User: How does a small helical binder match a surface where aromatic and aliphatic side chains sit among charged ones? The target is an Immunity protein 63 domain-containing protein from Acidobacteriota, possibly just one domain of it.

Target: MSRELEKLQNKYTSLCRMVFDPAGDFSFQRTPQHDGSIHVEFDGEAYHLVATERGLELSRRTTRDEDEILHWMVRDAAFWAAVRYELENRVETQDSRRMIFMEWRRLLARCGGKFSERLDAEIDAILKENPFTDG

Starting minibinder: MSRDELFDLFRELVEDGDKDEETVREIVRQFRRAVENFSSSSDSASKRRIGADLRTILLKLIEEKKKSGRKRVSRARRKLQNFLMRWLLFGRFQ

Folding the sequences together gives this model.
Amino acid sequence: MSRELEKLQNKYTSLCRMVFDPAGDFSFQRTPQHDGSIHVEFDGEAYHLVATERGLELSRRTTRDEDEILHWMVRDAAFWAAVRYELENRVETQDSRRMIFMEWRRLLARCGGKFSERLDAEIDAILKENPFTDG
Amino acid sequence: MSRDELFDLFRELVEDGDKDEETVREIVRQFRRAVENFSSSSDSASKRRIGADLRTILLKLIEEKKKSGRKRVSRARRKLQNFLMRWLLFGRFQ
């Protein structure tokens, strides 16, 4: 087992505890599950997020930057928490993404500036291409 | 994702449970009608409302099935989850 993956796992767990629940048990998969879910690989040079199904690779995202793969994983988990938040607090007359993006940013701000600033840029890019529906 | 694929994935999650065939068929029929109403709606307020209702239905079903141990259900759930994400982030229902 890679020492780099052990370190990455600990950092991921710590970030998720900051975002969600300080007593929570958070981890990523290190082996293929073959059900479409992702797992994390390290090949000695780069990190990979890999999705597999029945022995076939569905997708692969690669980075040498530890902070980037941590961002991808924490951002994705926080997105679904933000979606659940919007469902529970829905304002019927507005684009649901207003509340989702607000909560998503709030969650990632708990991880500090380097993660929240990346998310802000990603949200800005999304809205540039797909503005809220009141525009 | 095609509409036929969307409906097939939806049916797979609805079928996973104790519901009889007639109940499943009716739930899928109602979902189809809602999708057709969303697609044909020209009024932006109505389209937003119908779209929000559809996303709510999908999210609740996806959450209900997140602990399923059946591989076909897990696969269908993840595909619907990816579809829902693309729709929410990019407005792509296609």

Model: It has to cover nonpolar groups without stranding charges away from water or a partner. All structures and binding outcomes here are computed, with no experiment behind them.

User: Is binding preserved with lysine in place of the binder's Leu84?

Model: No, predicted binding is greatly reduced. Leu84, on helix 4, rests against the target's Trp80. The candidate has no reliable pose, but a charge plausibly makes a poor substitute for that nonpolar contact.

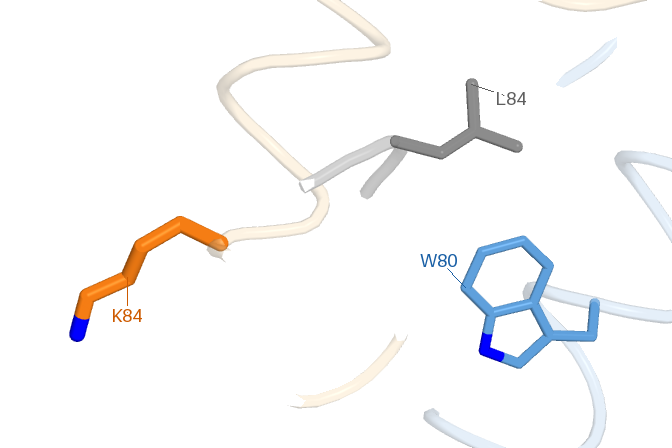
Lysine in place of Leu84, overlaid on the earlier pose near target Trp80, with the old side chain gray, the new orange and the target blue. Here and below, any dashes link polar atoms that lie close in one sampled model; the description keeps to bonds found in a majority of the models.

User: With asparagine in place of Leu84, is binding tightened or loosened?

Model: Greatly loosened, by the prediction, and again no pose is trustworthy. Asparagine is neutral, so losing leucine's hydrophobic surface is the likelier common cause.

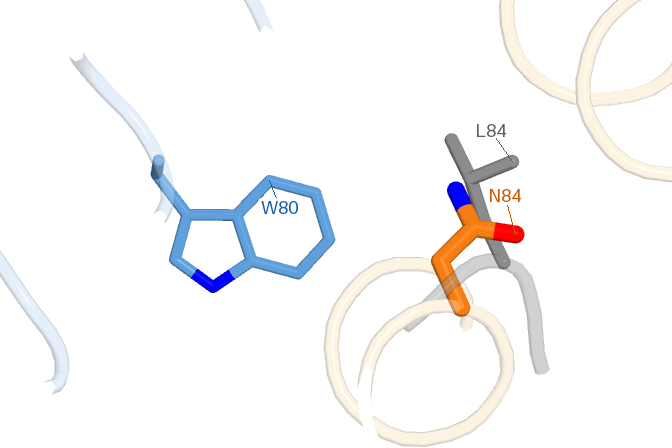
Asparagine in place of Leu84, near target Trp80.

User: Is binding better with proline in place of Glu63?

Model: No, it's predicted to be worse. This helix 3 glutamate forms a salt bridge with the target's Arg84, which proline only grazes. Proline may also strain the helix, and the binder's Arg55 now approaches the like-charged target Arg90.

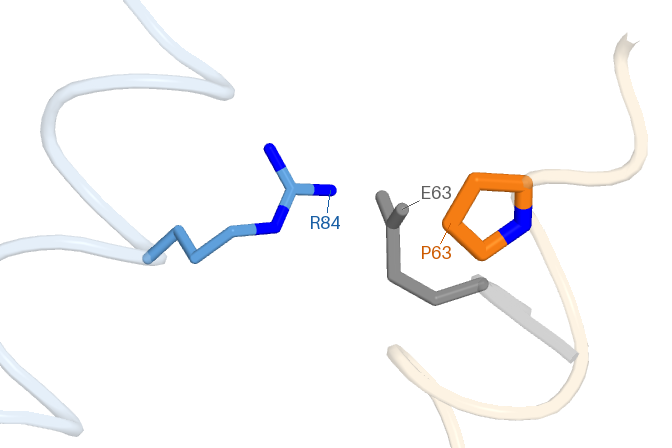
Proline in place of Glu63, near target Arg84.

User: Is lysine in place of Met85 tolerated without loss of affinity?

Model: Yes, and predicted affinity even improves. Like methionine, this helix 4 lysine lies against the target's Phe79 and Trp80, but it adds a salt bridge to Asp76. Its hydrocarbon stem apparently does methionine's job while its tip finds a partner. This becomes the working design.

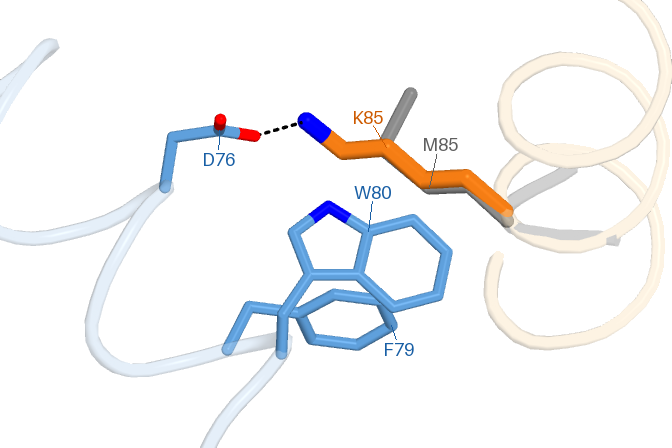
Lysine in place of Met85, with target Asp76, Phe79 and Trp80.

User: Can a candidate with phenylalanine in place of Gln81 out-bind the working design?

Model: No, it's expected to fall short. Both side chains meet the target's Trp80 from helix 4, and the binder's Leu89 even gains contact with target Ile126. The contacts don't explain the decline.

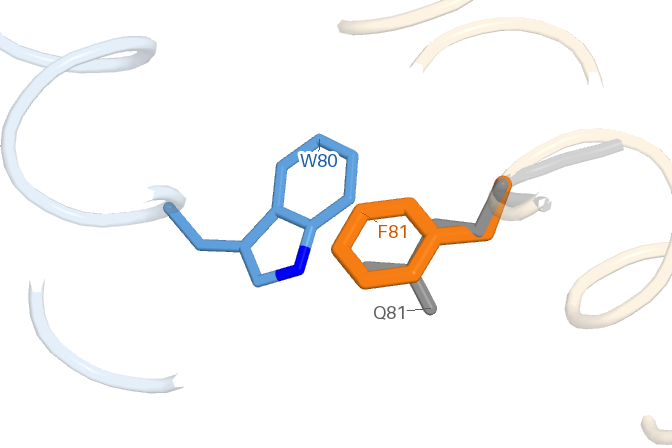
Phenylalanine in place of Gln81, near target Trp80.

User: What does phenylalanine in place of Leu59 do to affinity?

Model: It raises predicted affinity. In the working design, this helix 3 leucine touches the target's Val83. The larger ring also reaches Trp80, Arg84 and Leu87, probably filling the space along that target helix better. Binder Leu89 picks up target Ile126 too. The working design now carries both Phe59 and Lys85.

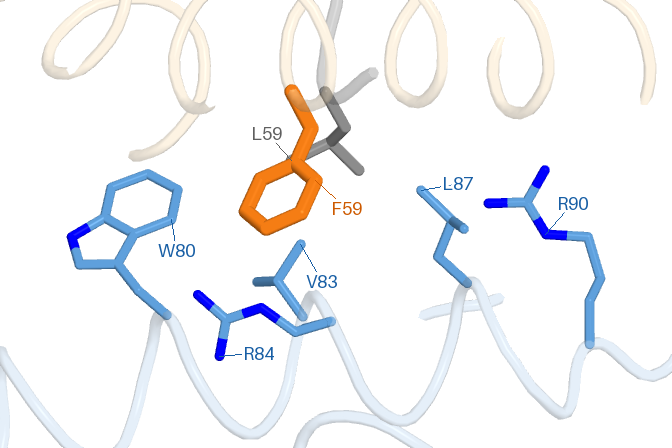
Phenylalanine in place of Leu59, with target Trp80, Val83, Arg84 and Leu87.

User: Is binding preserved with asparagine in place of Ser74?

Model: Yes, essentially preserved in the model. Asparagine keeps this helix 4 position's contact with the target's Asp35 and adds a hydrogen bond, which may merely replace one to water. Serine stays.

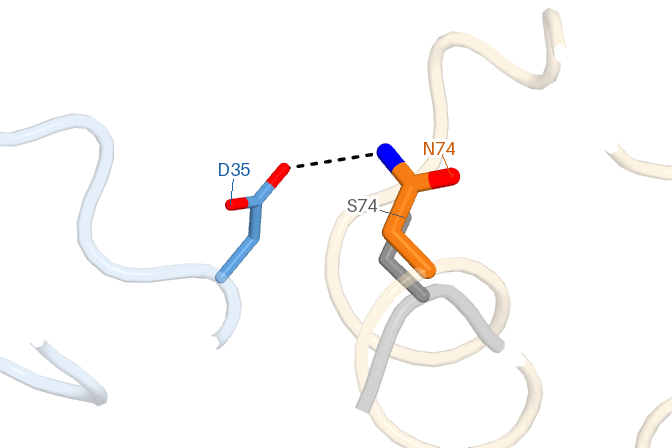
Asparagine in place of Ser74, near target Asp35.

User: Does leucine in place of Arg55 tighten or loosen binding?

Model: It loosens modelled binding greatly. The helix 3 arginine only brushes the target's Ser96, whereas leucine meets Trp80. Binder residues Ser74, Leu84 and Leu88 lose their respective contacts with target Asp35, Trp80 and Phe79, and binder Arg48 comes against the positive target Arg97. That suggests the whole interface shifts unfavorably.

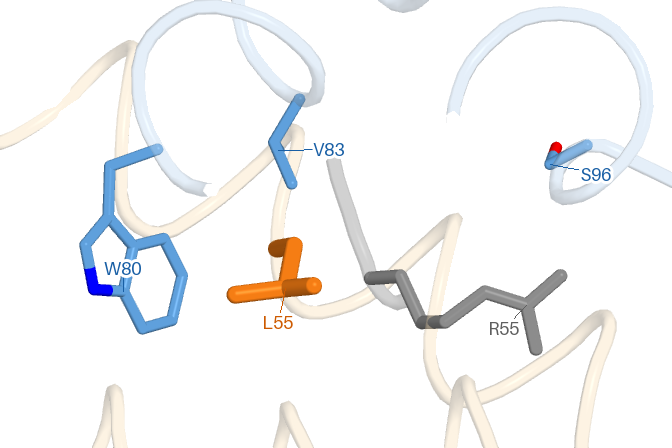
Leucine in place of Arg55, with target Trp80, Val83 and Ser96.

User: Is binding better with lysine in place of Leu88, or not?

Model: It's predicted to be far worse. Leu88, on helix 4, nestles among the target's Phe79, Val83 and Ile100. Lysine gains a salt bridge to target Glu86 but loses Val83, while neighboring binder Leu89 loses target Phe101 and Ile126. The new pairing probably cannot repay disturbing this hydrophobic patch.

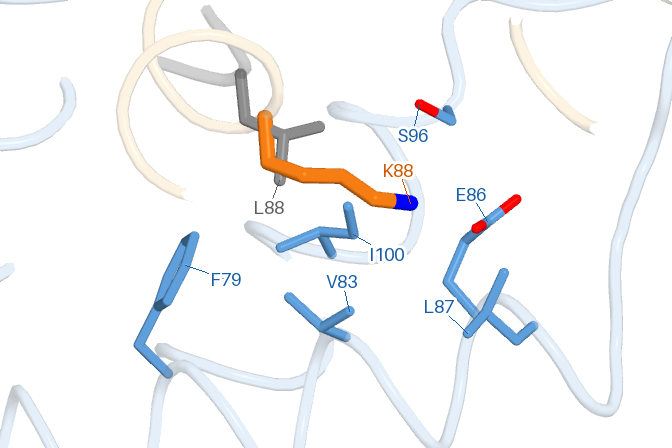
Lysine in place of Leu88, with target Phe79, Val83, Glu86 and Ile100.

User: Is arginine in place of Glu12 tolerated?

Model: Yes, with predicted affinity about unchanged. Neither residue makes lasting target contact from helix 1. Binder Leu88 and Leu89 lose touch with target Ile100 and Ile126, respectively, at no evident cost. The replacement isn't kept.

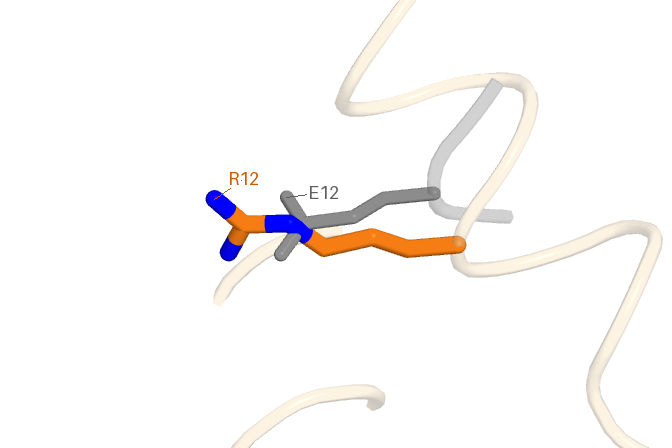
Arginine in place of Glu12, with no target residue close enough to draw.

User: Can glutamine in place of Ser39 beat the working design?

Model: No, the predictions roughly tie, so serine stays. This helix 2 position has no steady hold on the target with either side chain.

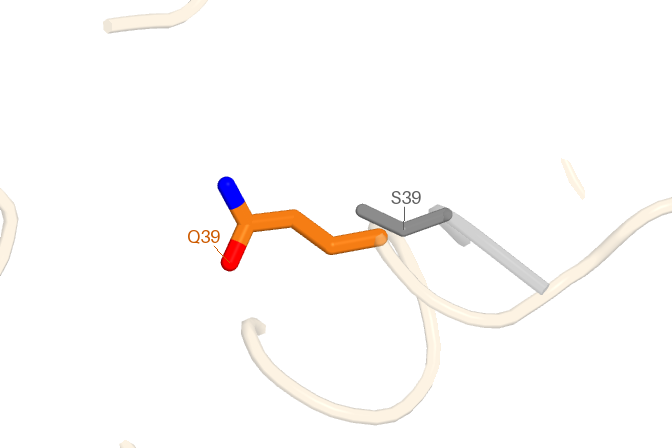
Glutamine in place of Ser39, with no target residue close enough to draw.

User: What does aspartate in place of Leu89 do to affinity?

Model: It lowers computed affinity. From helix 4, leucine contacts the target's Phe79, Phe101 and Ile126. Aspartate trades these for a backbone hydrogen bond to Arg97, and binder Lys85 loses its bridge to target Asp76. A short, charged side chain seems ill suited to those oily neighbors.

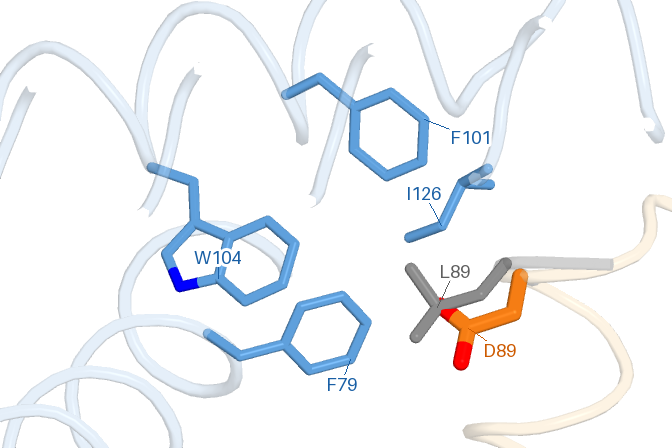
Aspartate in place of Leu89, with target Phe79, Phe101, Trp104 and Ile126.

User: Does binding survive histidine in place of Lys71?

Model: Yes, predicted binding is essentially preserved. The helix 4 lysine skims the target's Gln33 and Asp35, while histidine hydrogen-bonds to the backbone of His34. Binder Ser74 also gains a hydrogen bond to target Asp35, but with no clear benefit, lysine stays.

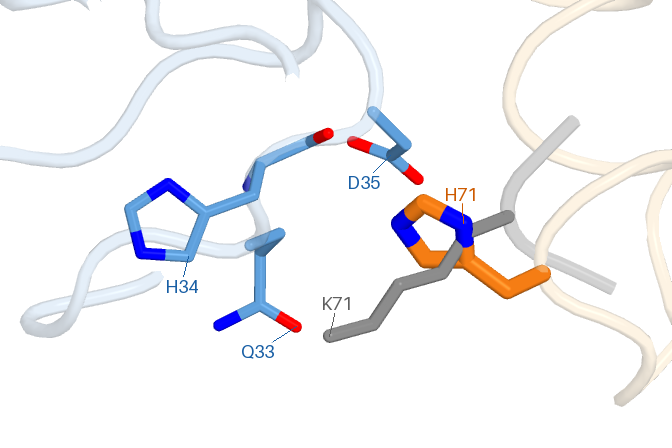
Histidine in place of Lys71, with target Gln33, His34 and Asp35.

User: With glutamine in place of Arg78, is binding tighter or looser?

Model: Seemingly neither, as modelled. Arginine, on helix 4, touches the target's Gly36 and hydrogen-bonds to its backbone. Glutamine drops that bond but lies against Gly36 and Ser37, apparently an even trade. It isn't carried forward.

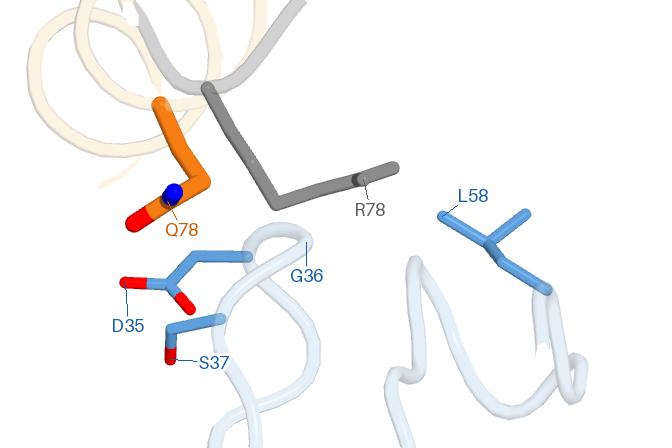
Glutamine in place of Arg78, with target Asp35, Gly36 and Ser37.

User: Is binding better with lysine in place of Arg48?

Model: Not better; the prediction is about unchanged. This helix 3 position exchanges contact with the target's Asp134 for a hydrogen bond to the Thr133 backbone, while binder Ala52 loses its backbone bond to target Arg90. Arginine stays.

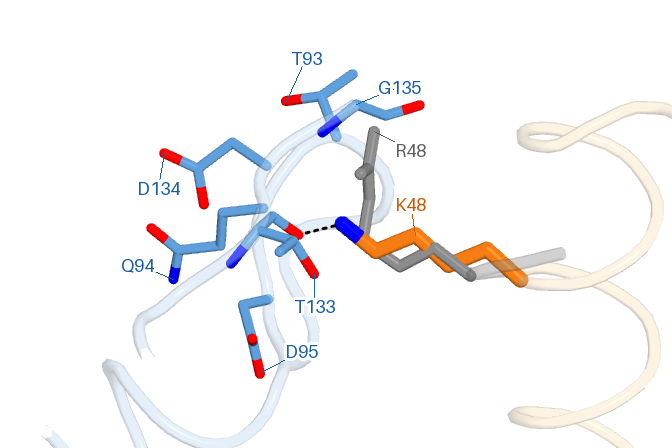
Lysine in place of Arg48, near target Thr133 and Asp134.

User: Is phenylalanine in place of Arg48 tolerated?

Model: Yes, expected affinity holds. The ring keeps contact with the target's Asp134 and adds Thr93, Gln94, Asp95 and Gly135. These largely polar surroundings probably offer an aromatic ring little reward, and it isn't adopted.

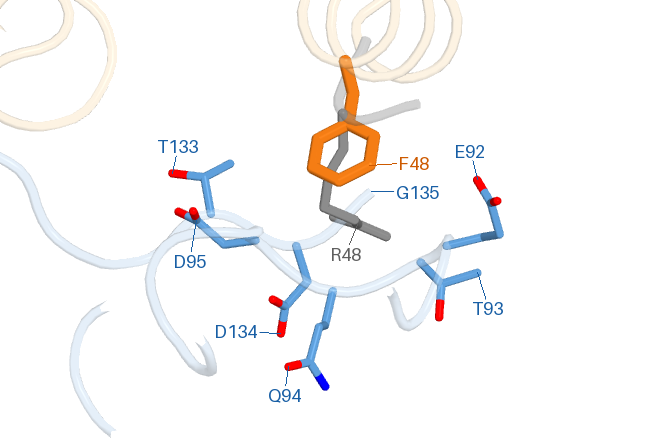
Phenylalanine in place of Arg48, with target Thr93, Gln94, Asp95, Asp134 and Gly135.

User: Can a candidate with leucine in place of Lys71 out-bind the working design?

Model: No, it's a predicted tie, and lysine remains. Leucine settles against the target's Asp35, which lysine only skims. As with histidine, the side chain's identity seems to matter little here.

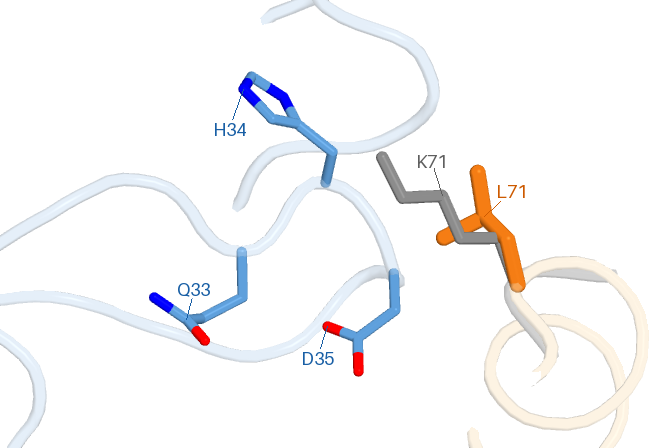
Leucine in place of Lys71, with target Gln33, His34 and Asp35.

User: What does tyrosine in place of Glu63 do to affinity?

Model: It lowers predicted affinity. The salt bridge to the target's Arg84 gives way to a glancing contact, and binder Leu89 loses target Ile126. Tyrosine lacks proline's backbone constraint, so the missing charge pair is the likely shared cause.

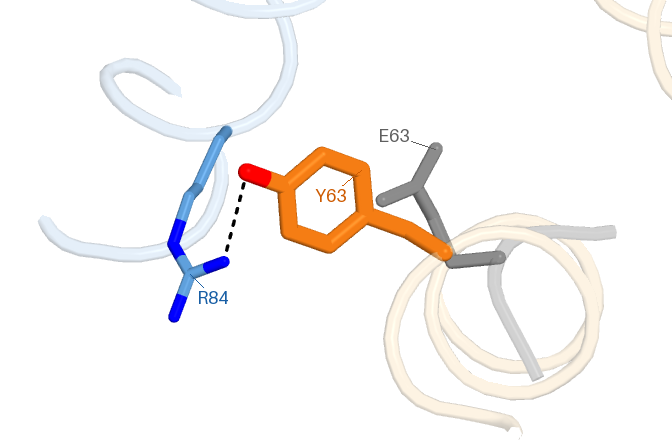
Tyrosine in place of Glu63, near target Arg84.

User: Which design comes out best overall?

Model: The one with phenylalanine in place of Leu59 and lysine in place of Met85. It is predicted to bind far better than the start, with a confidently modelled interface.

Final design: MSRDELFDLFRELVEDGDKDEETVREIVRQFRRAVENFSSSSDSASKRRIGADLRTILFKLIEEKKKSGRKRVSRARRKLQNFLKRWLLFGRFQ

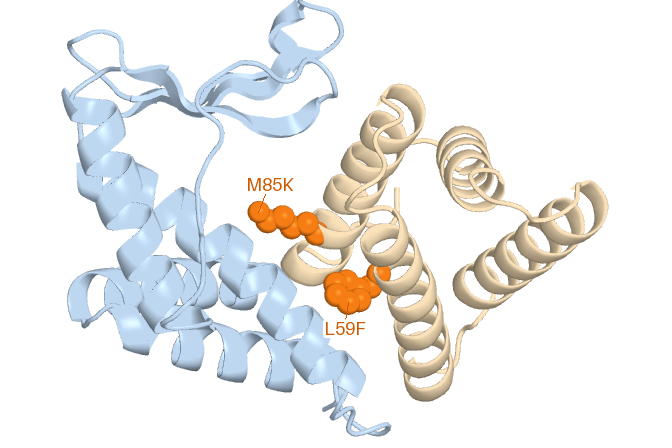
The final complex, with the target pale blue, the binder pale orange, and binder Phe59 and Lys85 as orange spheres.

User: What does this target want from a binder?

Model: The predictions favor a hydrophobic face on binder helices 3 and 4. An aromatic ring at 59 spans the target's Trp80, Val83 and Leu87, while leucines at 84, 88 and 89 cover its Trp80, Phe79 and nearby nonpolar residues. They also favor matched charges beside that face: binder Glu63 with target Arg84, and binder Lys85 with target Asp76.

They argue against charged residues at those leucine positions, asparagine at 84, and giving up the acid at 63. Added hydrophobicity is no general remedy, since binder Arg55 fares better than leucine and Gln81 better than phenylalanine. The replacements tried at binder positions 12, 39, 48, 71, 74 and 78 leave predicted binding about level, even when they add contacts.